# Nanobody replacements against Protein Mom

The starting design is a 120-residue nanobody (VHH) that sits with its CDR3 against a helix of Protein Mom, from unclassified Haloferuviridae, and its CDR2 against a nearby strand and loop. Every structure here is modelled, and each outcome is a prediction drawn from the modelled interface, not a measurement.

Target sequence: MTELHLDWCSHDAAKYAVKNWHYSKSMPFGKTLKIGVWENDSFIGSIIYARGASKNIGSPFGLENNVVCELQRVALTNHDTPVSRMLSISRKLLAEKCPKMRCIVSFADTNQDHHGGIYQADNWYFISKTDANRFLSINGEKRHTRSVGKEYGTHSVKKLKNMLGTDDIRYVKSKPKYKYAYPLDNEIRQKLEAMSKPYP

Starting nanobody: QVQLQESGGGLVQPGGSLRLSCAASGLLLLGNNASWYRQAPGKERELVATTSGSGGSTQYADSVKGRFTISRDNAKNTVSLQMNSLKPEDTAVYYCNLATITRRSAYEYWGQGTQVTVSS

This is the structural model for those sequences.
Amino acid sequence: MTELHLDWCSHDAAKYAVKNWHYSKSMPFGKTLKIGVWENDSFIGSIIYARGASKNIGSPFGLENNVVCELQRVALTNHDTPVSRMLSISRKLLAEKCPKMRCIVSFADTNQDHHGGIYQADNWYFISKTDANRFLSINGEKRHTRSVGKEYGTHSVKKLKNMLGTDDIRYVKSKPKYKYAYPLDNEIRQKLEAMSKPYP
Amino acid sequence: QVQLQESGGGLVQPGGSLRLSCAASGLLLLGNNASWYRQAPGKERELVATTSGSGGSTQYADSVKGRFTISRDNAKNTVSLQMNSLKPEDTAVYYCNLATITRRSAYEYWGQGTQVTVSS
């Protein structure tokens, strides 16, 4: 029988897992809360929560940002234990370290995770689907529409072509991301149940 | 002092096979994650294969799945990479990596590398 152990881990341990076993190869933005995962005393990955990754992370739930965090990385090599069991234990660790935390959000990248299978298996609530037109290509450089809008006051391709003097601007069509949420208390659970949509 | 020494590289025809070996000294292989990486000229170093400290979990880059096999021999304190059906795209310097990951620290150790060249 496989012995599963989760505990807080160093930045370097989490970085090792992300570099080797996560498709992004990059550590998340914001203040991270890093959990290591061991099977039979062998390090097999890291689960990383982040705070402050978005200014508006709490707004959709009527919550302040400091009581909502994001599950940003599940960086695992091959493993025997279900990810849902790992995530369940990780939430216990999170609740102990951050007792004021009320809600976790996460995004399934449909380019990497077909429809958020790990969140569905772990009984997360499905909240929303992101807009397919989240990115622009400007002279071959991929830019998020939110960043472009902040920098130039618009993310309209037509206006940007005039402003920048180039015809090499287009929307980059990408598969949507699916937003999931997990409640850490009963009040938020009831709110998420009312907000949730059928799994995609 | 931890040292990793790769061996088994060389020149081989497409479709051929090689077996790389990495001998560790100063640290037991048992209990530590071991990996093979490779770096082709002008490219970033990439993970090829990894084996967990227990040896029960292995993972491979998509480009080598079904052709390469990572294994460990605790008696000899070595990790090996069996490379079959080699392609010119597999040409690179191959590096052994050993990682000691605890709650408080992560240490990685690297070998000097061994050249693998796949050419007709």
């Amino acid at each position: 029988m496989t012995e599963l152990h989760l505990d807080w881990c160093s930045h370097d341990a989490a970085k090792y897992a992300v570099k080797n076993w996560h498709y992004s190869k990059s550590m998340p933005f914001g203040k991270t809360l890093k959990i290591g995962v061991w099977e039979n005393d062998s390090f097999i990955g890291s689960i990383i929560y982040a705070r402050g990754a978005s200014k508006n992370i709490g707004s959709p739930f009527g919550l302040e940002n400091n009581v909502v965090c994001e599950l940003q990385r599940v960086a695992l090599t091959n493993h025997d234990t279900p990810v849902s069991r790992m995530l369940s234990i990780s939430r216990k660790l999170l609740a102990e370290k951050c007792p004021k935390m009320r809600c976790i959000v996460s995004f399934a990248d449909t380019n990497q995770d077909h429809h958020g299978g790990i969140y569905q298996a772990d009984n997360w609530y499905f909240i929303s689907k992101t807009d397919a037109n989240r990115f622009l290509s400007i002279n071959g450089e991929k830019r998020h529409t939110r960043s472009v809008g902040k920098e130039y006051g618009t993310h309209s391709v037509k206006k940007l072509k005039n402003m920048l003097g180039t015809d090499d601007i287009r929307y980059v069509k990408s598969k949507p991301k699916y937003k999931y949420a997990y409640p850490l208390d009963n009040e938020i659970r009831q709110k998420l149940e009312a907000m949730s949509k059928p799994y995609p | 002092q931890v040292q990793l020494q790769e061996s088994g590289g060389g020149l081989v025809q497409p479709g051929g096979s090689l077996r790389l070996s990495c001998a560790a000294s100063g640290l037991l292989l048992l209990g530590n994650n071991a990996s093979w990486y490779r770096q082709a000229p002008g490219k970033e170093r990439e993970l090829v294969a990894t084996t967990s400290g227990s040896g029960g979990s292995t993972q491979y880059a998509d480009s080598v799945k079904g052709r390469f096999t990572i294994s460990r021999d605790n008696a000899k304190n070595t990790v090996s990479l069996q490379m079959n059906s080699l392609k010119p795209e597999d040409t690179a310097v191959y590096y052994c990596n050993l990682a000691t990951i605890t709650r408080r620290s992560a240490y990685e150790y690297w070998g000097q590398g061994t050249q693998v060249t796949v050419s007709s």

Numbering runs sequentially along each chain, without an antibody scheme. In CDR3, A99, I101, A106 and E108 together cover target D12, A13, Y16 and F43, while R103 and E108 form salt bridges with target D7 and K19. Nanobody N33 and G53 hydrogen-bond to the target strand at F43 and S42, and positions 57 to 59 to the target loop at T77 and N78. Nanobody Y37, L47 and T50 meet target N20 and W21. Each mutant is made from, and compared with, the best design so far, called the parent sequence.

1. The first mutant has S to E at position 52 and N to D at position 97. The serine grazes target S42, and the asparagine grazes target Y16. The pair is predicted to be deleterious, and no reliable pose emerges. Both replacements bring negative charge toward uncharged residues, which may cost water contacts without supplying a partner.

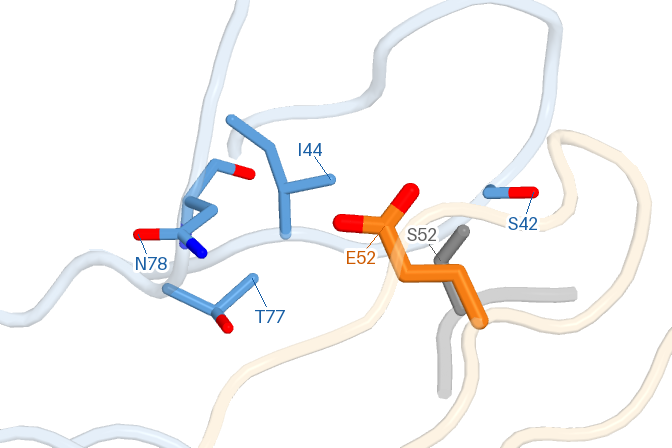
S to E at position 52 near target S42, I44, T77 and N78, with the old side chain gray, the new one orange and target residues blue. The close-ups each come from a single predicted structure, whose polar contacts are dashed; only those that persist from model to model count as bonds in the text.

2. This mutant combines S to D at position 35, T to I at position 58 and A to D at position 99. S35 brushes target Y16, A99 packs against it, and the T58 backbone bonds to target N78. The prediction is deleterious, with the placement left uncertain. Aspartates crowding an aromatic ring are a plausible cause.

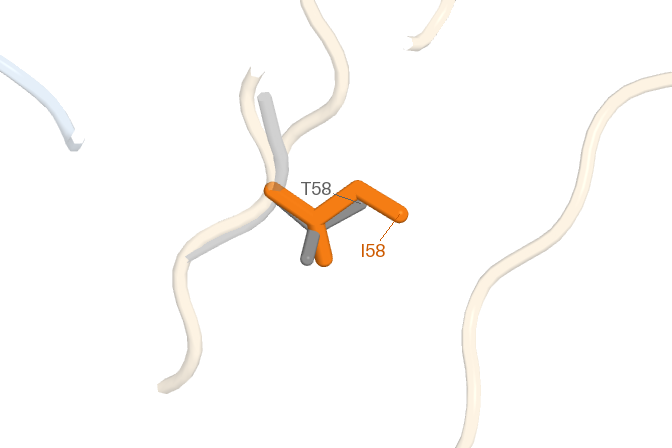
T to I at position 58, laid onto the earlier pose, with no target residue close enough to draw.

3. The replacements are T to D at position 50, T to P at position 102 and S to T at position 105. T50 rests on target W21, T102 skims target A13 and W38, and S105 skims target S10. Together they are predicted to be deleterious and give no dependable pose. Aspartate may suit the tryptophan surface poorly, or proline may distort CDR3.

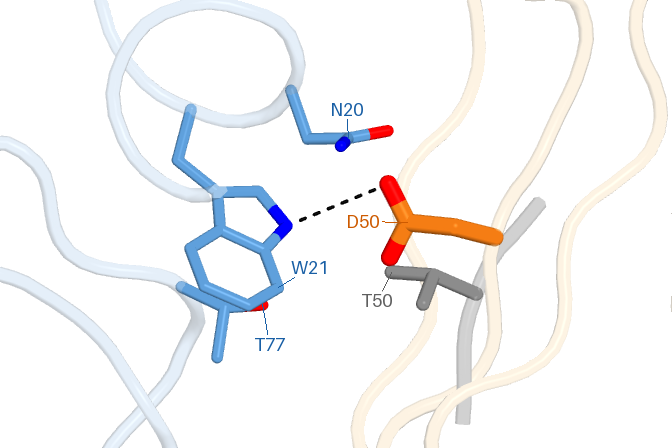
T to D at position 50, with target N20, W21 and T77.

4. Here the changes are Q to H at position 59, R to Y at position 103 and E to D at position 108. Q59 bonds to target T77. R103 pairs with target D7 and makes a backbone bond to target S10, while E108 lies on target Y16 and pairs with target K19. The mutant is predicted to be deleterious and cannot be placed with confidence. Tyrosine lacks arginine's charge and aspartate has less reach than glutamate, so both salt bridges may suffer.

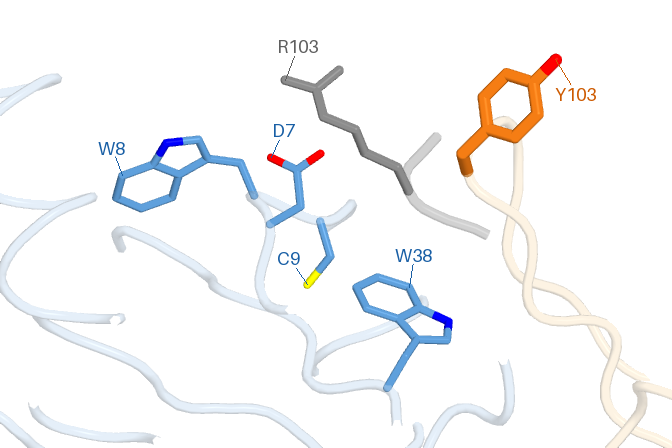
R to Y at position 103, laid onto the earlier pose, with target D7, W8, C9 and W38.

5. S to N at position 54 comes with R to P at position 103. S54 lightly touches target S42, and R103 holds target D7 and S10. A deleterious effect is predicted, without a settled pose. Proline has neither a charge nor a backbone NH, so it may give up arginine's polar contacts with too little elsewhere in this parent sequence to compensate.

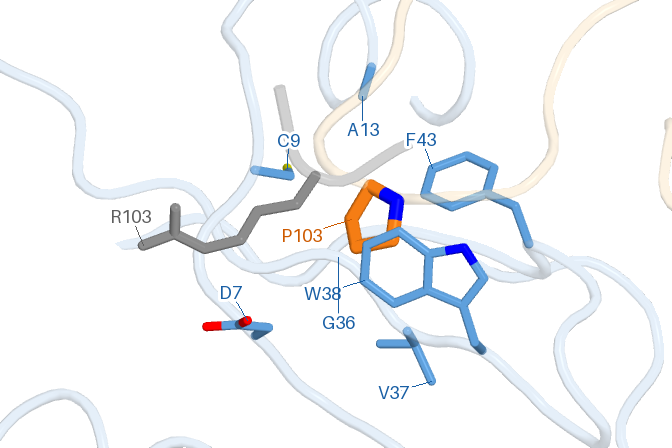
R to P at position 103, laid onto the earlier pose, with target residues including D7, W38 and F43.

6. The mutant carries G to W at position 53 and N to I at position 97. The glycine backbone bonds to target S42, and N97 just reaches target Y16. The outcome is predicted to be deleterious, and the pose is unreliable. A backbone this close to the target strand probably leaves little room for tryptophan.

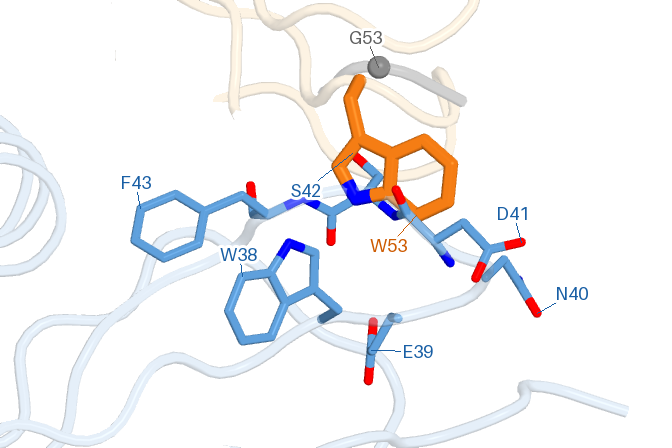
G to W at position 53, laid onto the earlier pose, with target W38 through F43.

7. Two neighbours change, T to S at position 102 and R to M at position 103. T102 grazes target A13 and W38, and R103 contacts target D7 and S10. This pair is predicted to be deleterious, with no clear placement. Methionine is long like arginine but cannot form the salt bridge, which may matter in this parent sequence.

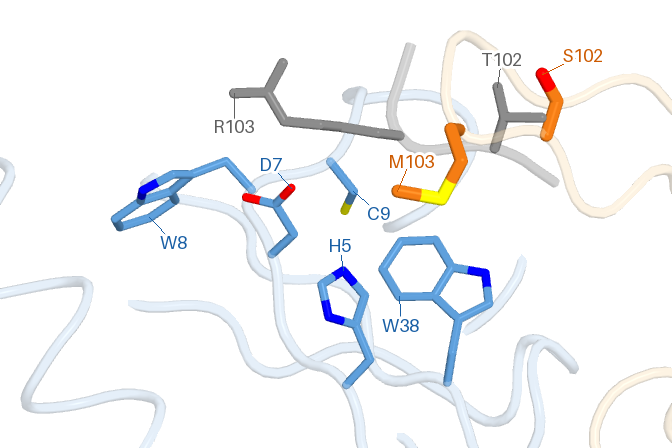
R to M at position 103 and T to S at position 102, laid onto the earlier pose, with target H5, D7, W8, C9 and W38.

8. S to T at position 35 accompanies I to F at position 101. S35 brushes target Y16, and I101 nestles among target A13, Y16 and F43. The combination is predicted to be deleterious, and its pose is in doubt. Phenylalanine keeps the hydrophobic character, so shape may be the problem, although the extra methyl at position 35 could also contribute.

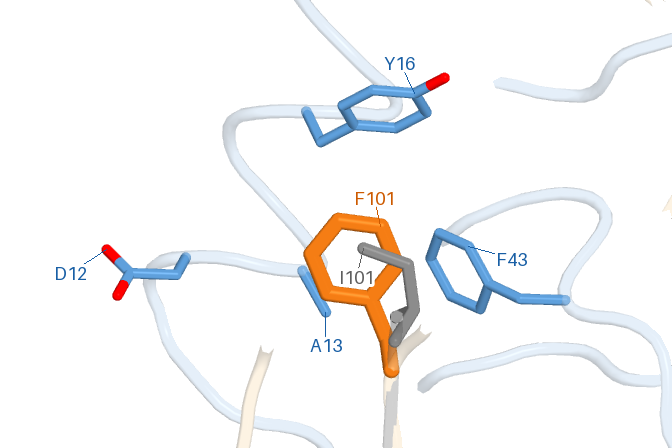
I to F at position 101, with target D12, A13, Y16 and F43.

9. This mutant has N to S at position 33, A to K at position 99 and A to S at position 106. N33 bonds to the backbone of target F43, A99 lies against target Y16, and A106 covers target D12 and A13. The set is predicted to be deleterious and yields no trustworthy pose. Serine may fall short of the strand, and lysine puts bulk and charge where a methyl group fits.

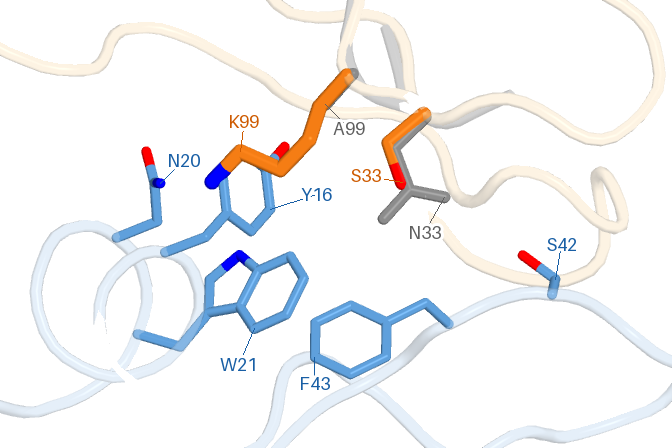
N to S at position 33 and A to K at position 99, laid onto the earlier pose, with target Y16, N20, W21, S42 and F43.

10. S to N at position 54 is paired with A to F at position 106. S54 lightly touches target S42, and A106 covers target D12 and A13. The pair is predicted to be beneficial and becomes the parent sequence. F106 extends its packing to target Y16, and the N54 backbone bonds to target S42. Elsewhere, I101 gains a backbone bond to target W38, Q59 trades its bond with target T77 for packing on target W21, and T58 loses its bond to target N78. R103 gives up its salt bridge and rests on target H5. Fuller coverage of the helix probably helps, though neither replacement is tested alone.

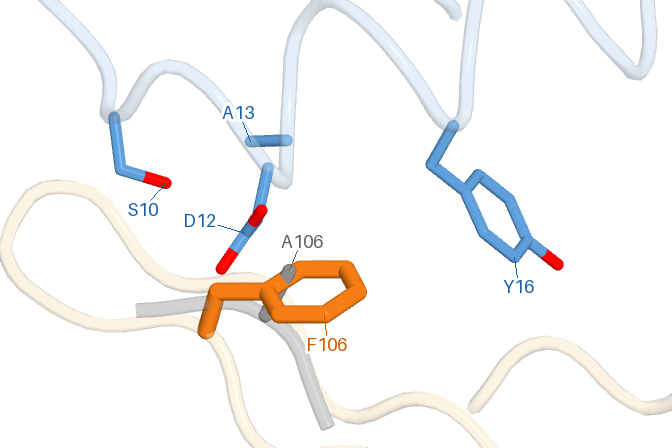
A to F at position 106, with target S10, D12, A13 and Y16.

11. The replacements are S to E at position 35, R to K at position 103 and F to G at position 106. S35 grazes target Y16 and N20, R103 bonds to target H5 and lies on target W38, and F106 covers target D12, A13 and Y16. The prediction is strongly deleterious, with no reliable pose. Glycine removes the whole ring from the helix, a likely cost that the glutamate may compound.

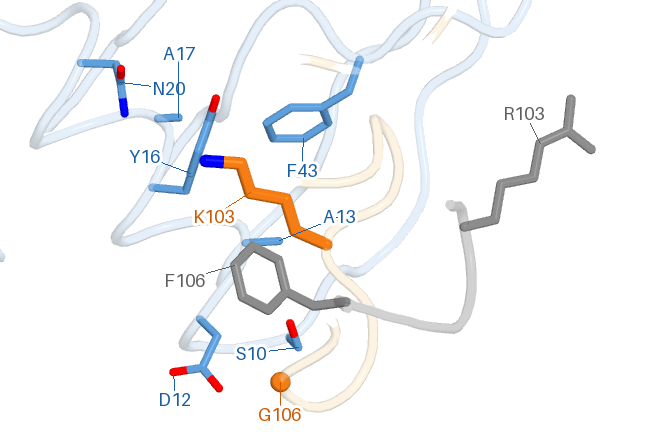
R to K at position 103 and F to G at position 106, laid onto the earlier pose, with target residues including D12, A13 and Y16.

12. Next come S to F at position 35 and T to Y at position 102. The serine skims target Y16 and N20, and the threonine skims target W38. The mutant is predicted to be highly deleterious, and its placement is unresolved. Light contact need not mean spare room, and either ring may crowd the interface.

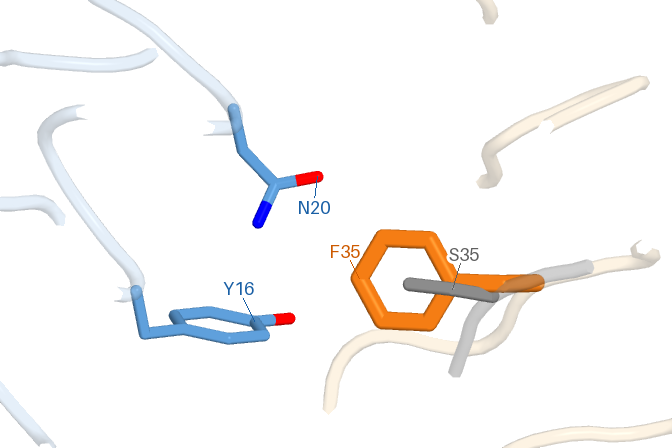
S to F at position 35, with target Y16 and N20.

13. T to L at position 102 joins F to E at position 106. T102 brushes target W38, and F106 lies across target D12, A13 and Y16. A large deleterious effect is predicted, again without a dependable pose. Glutamate probably both loses the ring's packing and repels target D12.

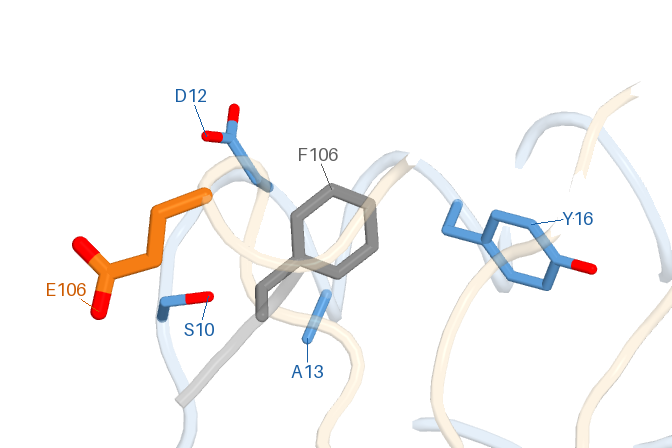
F to E at position 106, laid onto the earlier pose, with target S10, D12, A13 and Y16.

14. The changes are A to P at position 34 and S to P at position 57. A34 has no lasting target contact, while S57 bonds to target T77 and rests on target T77 and N78. The pair is predicted to be deleterious. P57 keeps only the packing on target N78, and P34 makes no steady contact. T58, Q59 and R103 recover their starting bonds to target N78, T77 and D7, but Q59 leaves target W21 and R103 leaves target W38. Packing on these tryptophans may be worth more than the recovered polar contacts.

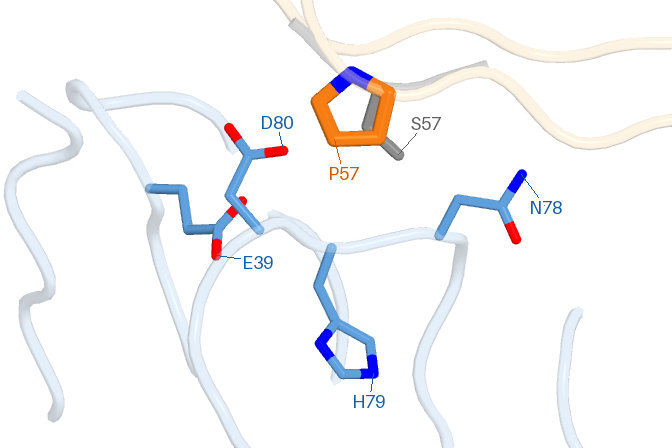
S to P at position 57, with the old binder laid onto the new pose, near target E39, N78, H79 and D80.

15. This mutant has Q to T at position 59 and R to P at position 103. Q59 packs on target W21, and R103 contacts target H5 and W38. It is predicted to be beneficial, and both replacements carry forward. T59 keeps the packing and adds a hydrogen bond to target W21, while P103 lies against target D7 and W38. N54 now packs on target S42, and S57 loses its bond to target T77. Mutant 5 also had N54 and P103, but lacked F106 and T59. Proline may therefore fit only once the interface has shifted and the salt bridge is already gone.

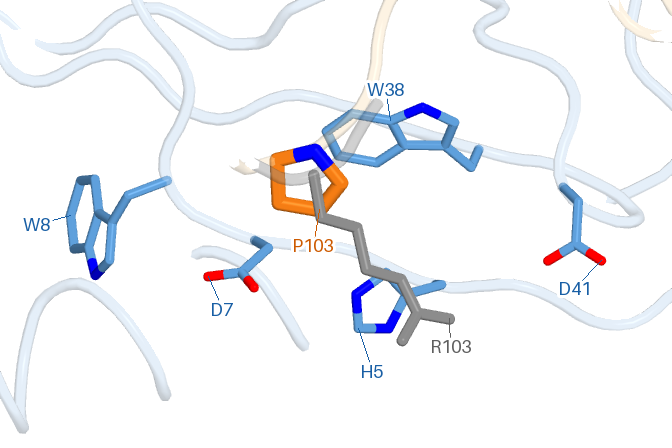
R to P at position 103, with target H5, D7, W8, W38 and D41.

16. The replacements are L to K at position 30, S to T at position 52 and E to Q at position 108. L30 has no steady contact, S52 grazes target T77, and E108 now only grazes target Y16. The trio is predicted to be beneficial and becomes the parent sequence. K30 stays off the target, Q108 still grazes target Y16, and T52 lightly touches target W21, S42, F43 and T77. N54 gains a bond to the backbone of target E39, and S57 regains its bond to target T77. Threonine may help seat CDR2, and the more positive charge may suit an acidic site, but the contacts do not single out a cause.

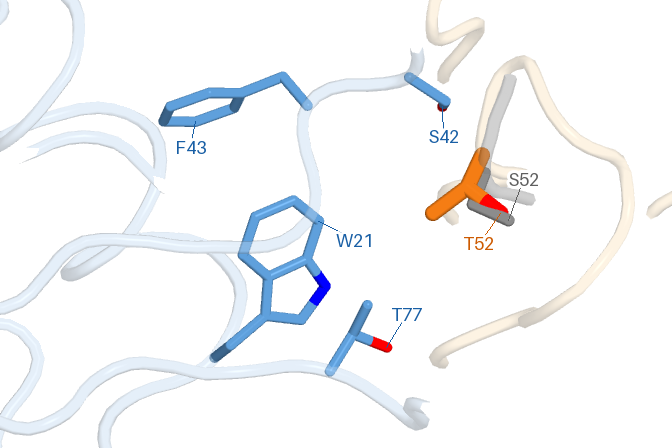
S to T at position 52, with target W21, S42, F43 and T77.

17. This mutant combines I to E at position 101, P to S at position 103 and F to R at position 106. I101 packs among target A13, Y16 and F43 and makes a backbone bond to target W38. P103 rests on target D7 and W38, and F106 on target D12, A13 and Y16. The result is predicted to be strongly deleterious, with no settled pose. Charged and polar groups probably cannot stand in for this nonpolar packing.

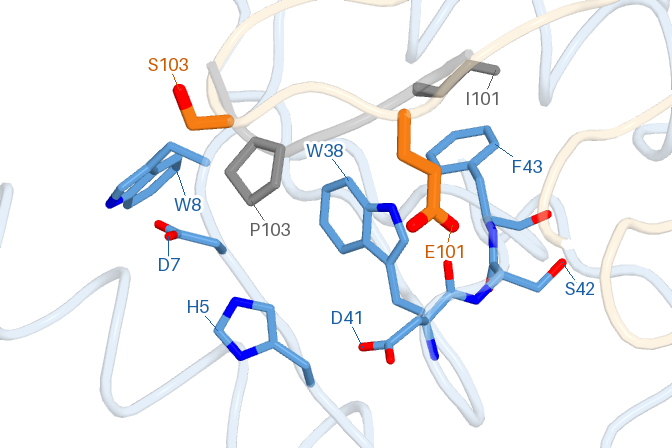
I to E at position 101 and P to S at position 103, laid onto the earlier pose, with target residues including D7, W38 and F43.

18. The changes are N to V at position 33, S to F at position 35 and P to H at position 103. N33 bonds to target S42 and the backbone of target F43, S35 skims target Y16 and N20, and P103 rests on target D7 and W38. The prediction is highly deleterious, and the pose is unreliable. Valine cannot make side-chain hydrogen bonds, and F35, also present in mutant 12, may be too large.

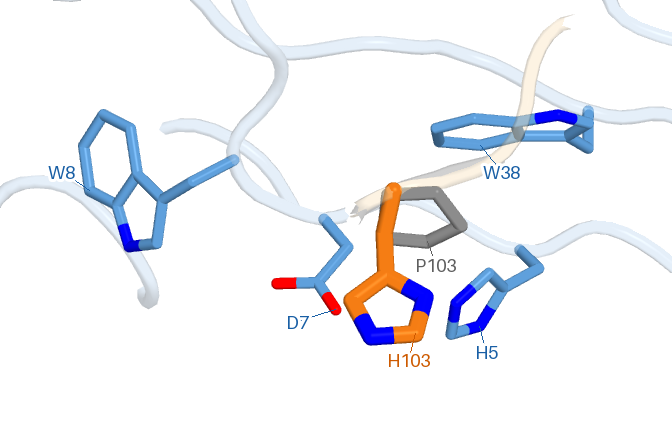
P to H at position 103, with target H5, D7, W8 and W38.

The best design overall is mutant 16, which differs from the start by K30, T52, N54, T59, P103, F106 and Q108. Its modelled interface is confident, and it is predicted to be a large improvement on the starting design.

Final nanobody: QVQLQESGGGLVQPGGSLRLSCAASGLLLKGNNASWYRQAPGKERELVATTTGNGGSTTYADSVKGRFTISRDNAKNTVSLQMNSLKPEDTAVYYCNLATITPRSFYQYWGQGTQVTVSS

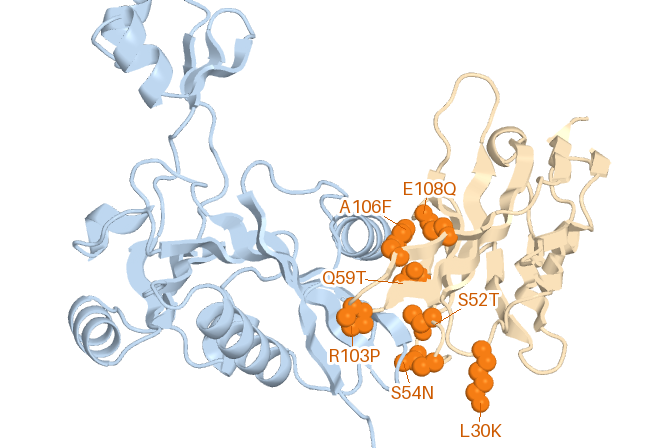
The whole final complex, with the target pale blue, the binder pale orange and side chains that differ from the start as orange spheres.

The predictions favor nonpolar cover over target A13, Y16 and F43, supplied by a small A99, a branched I101 and an aromatic F106. With F106 and T59 present, they also favor P103 against target D7 and W38, and neither starting salt bridge is needed. Along target E39, S42 and F43, they favor neutral hydrogen-bonding groups from N33, N54 and the backbone of a compact G53. Small hydroxyl side chains suit the rest of the site, with T50 at target N20, S57 at target T77 and T59 at target W21, while L47 adds packing on target N20.

The predictions disfavor charge at nanobody positions 99, 101 and 106, bulk at 35, 53 and 102, and the loss of hydrogen-bonding side chains at 33 and 57. Every mutant carries more than one replacement, so these preferences are inferred from combinations, and position 103 shows that they can depend on the rest of the sequence.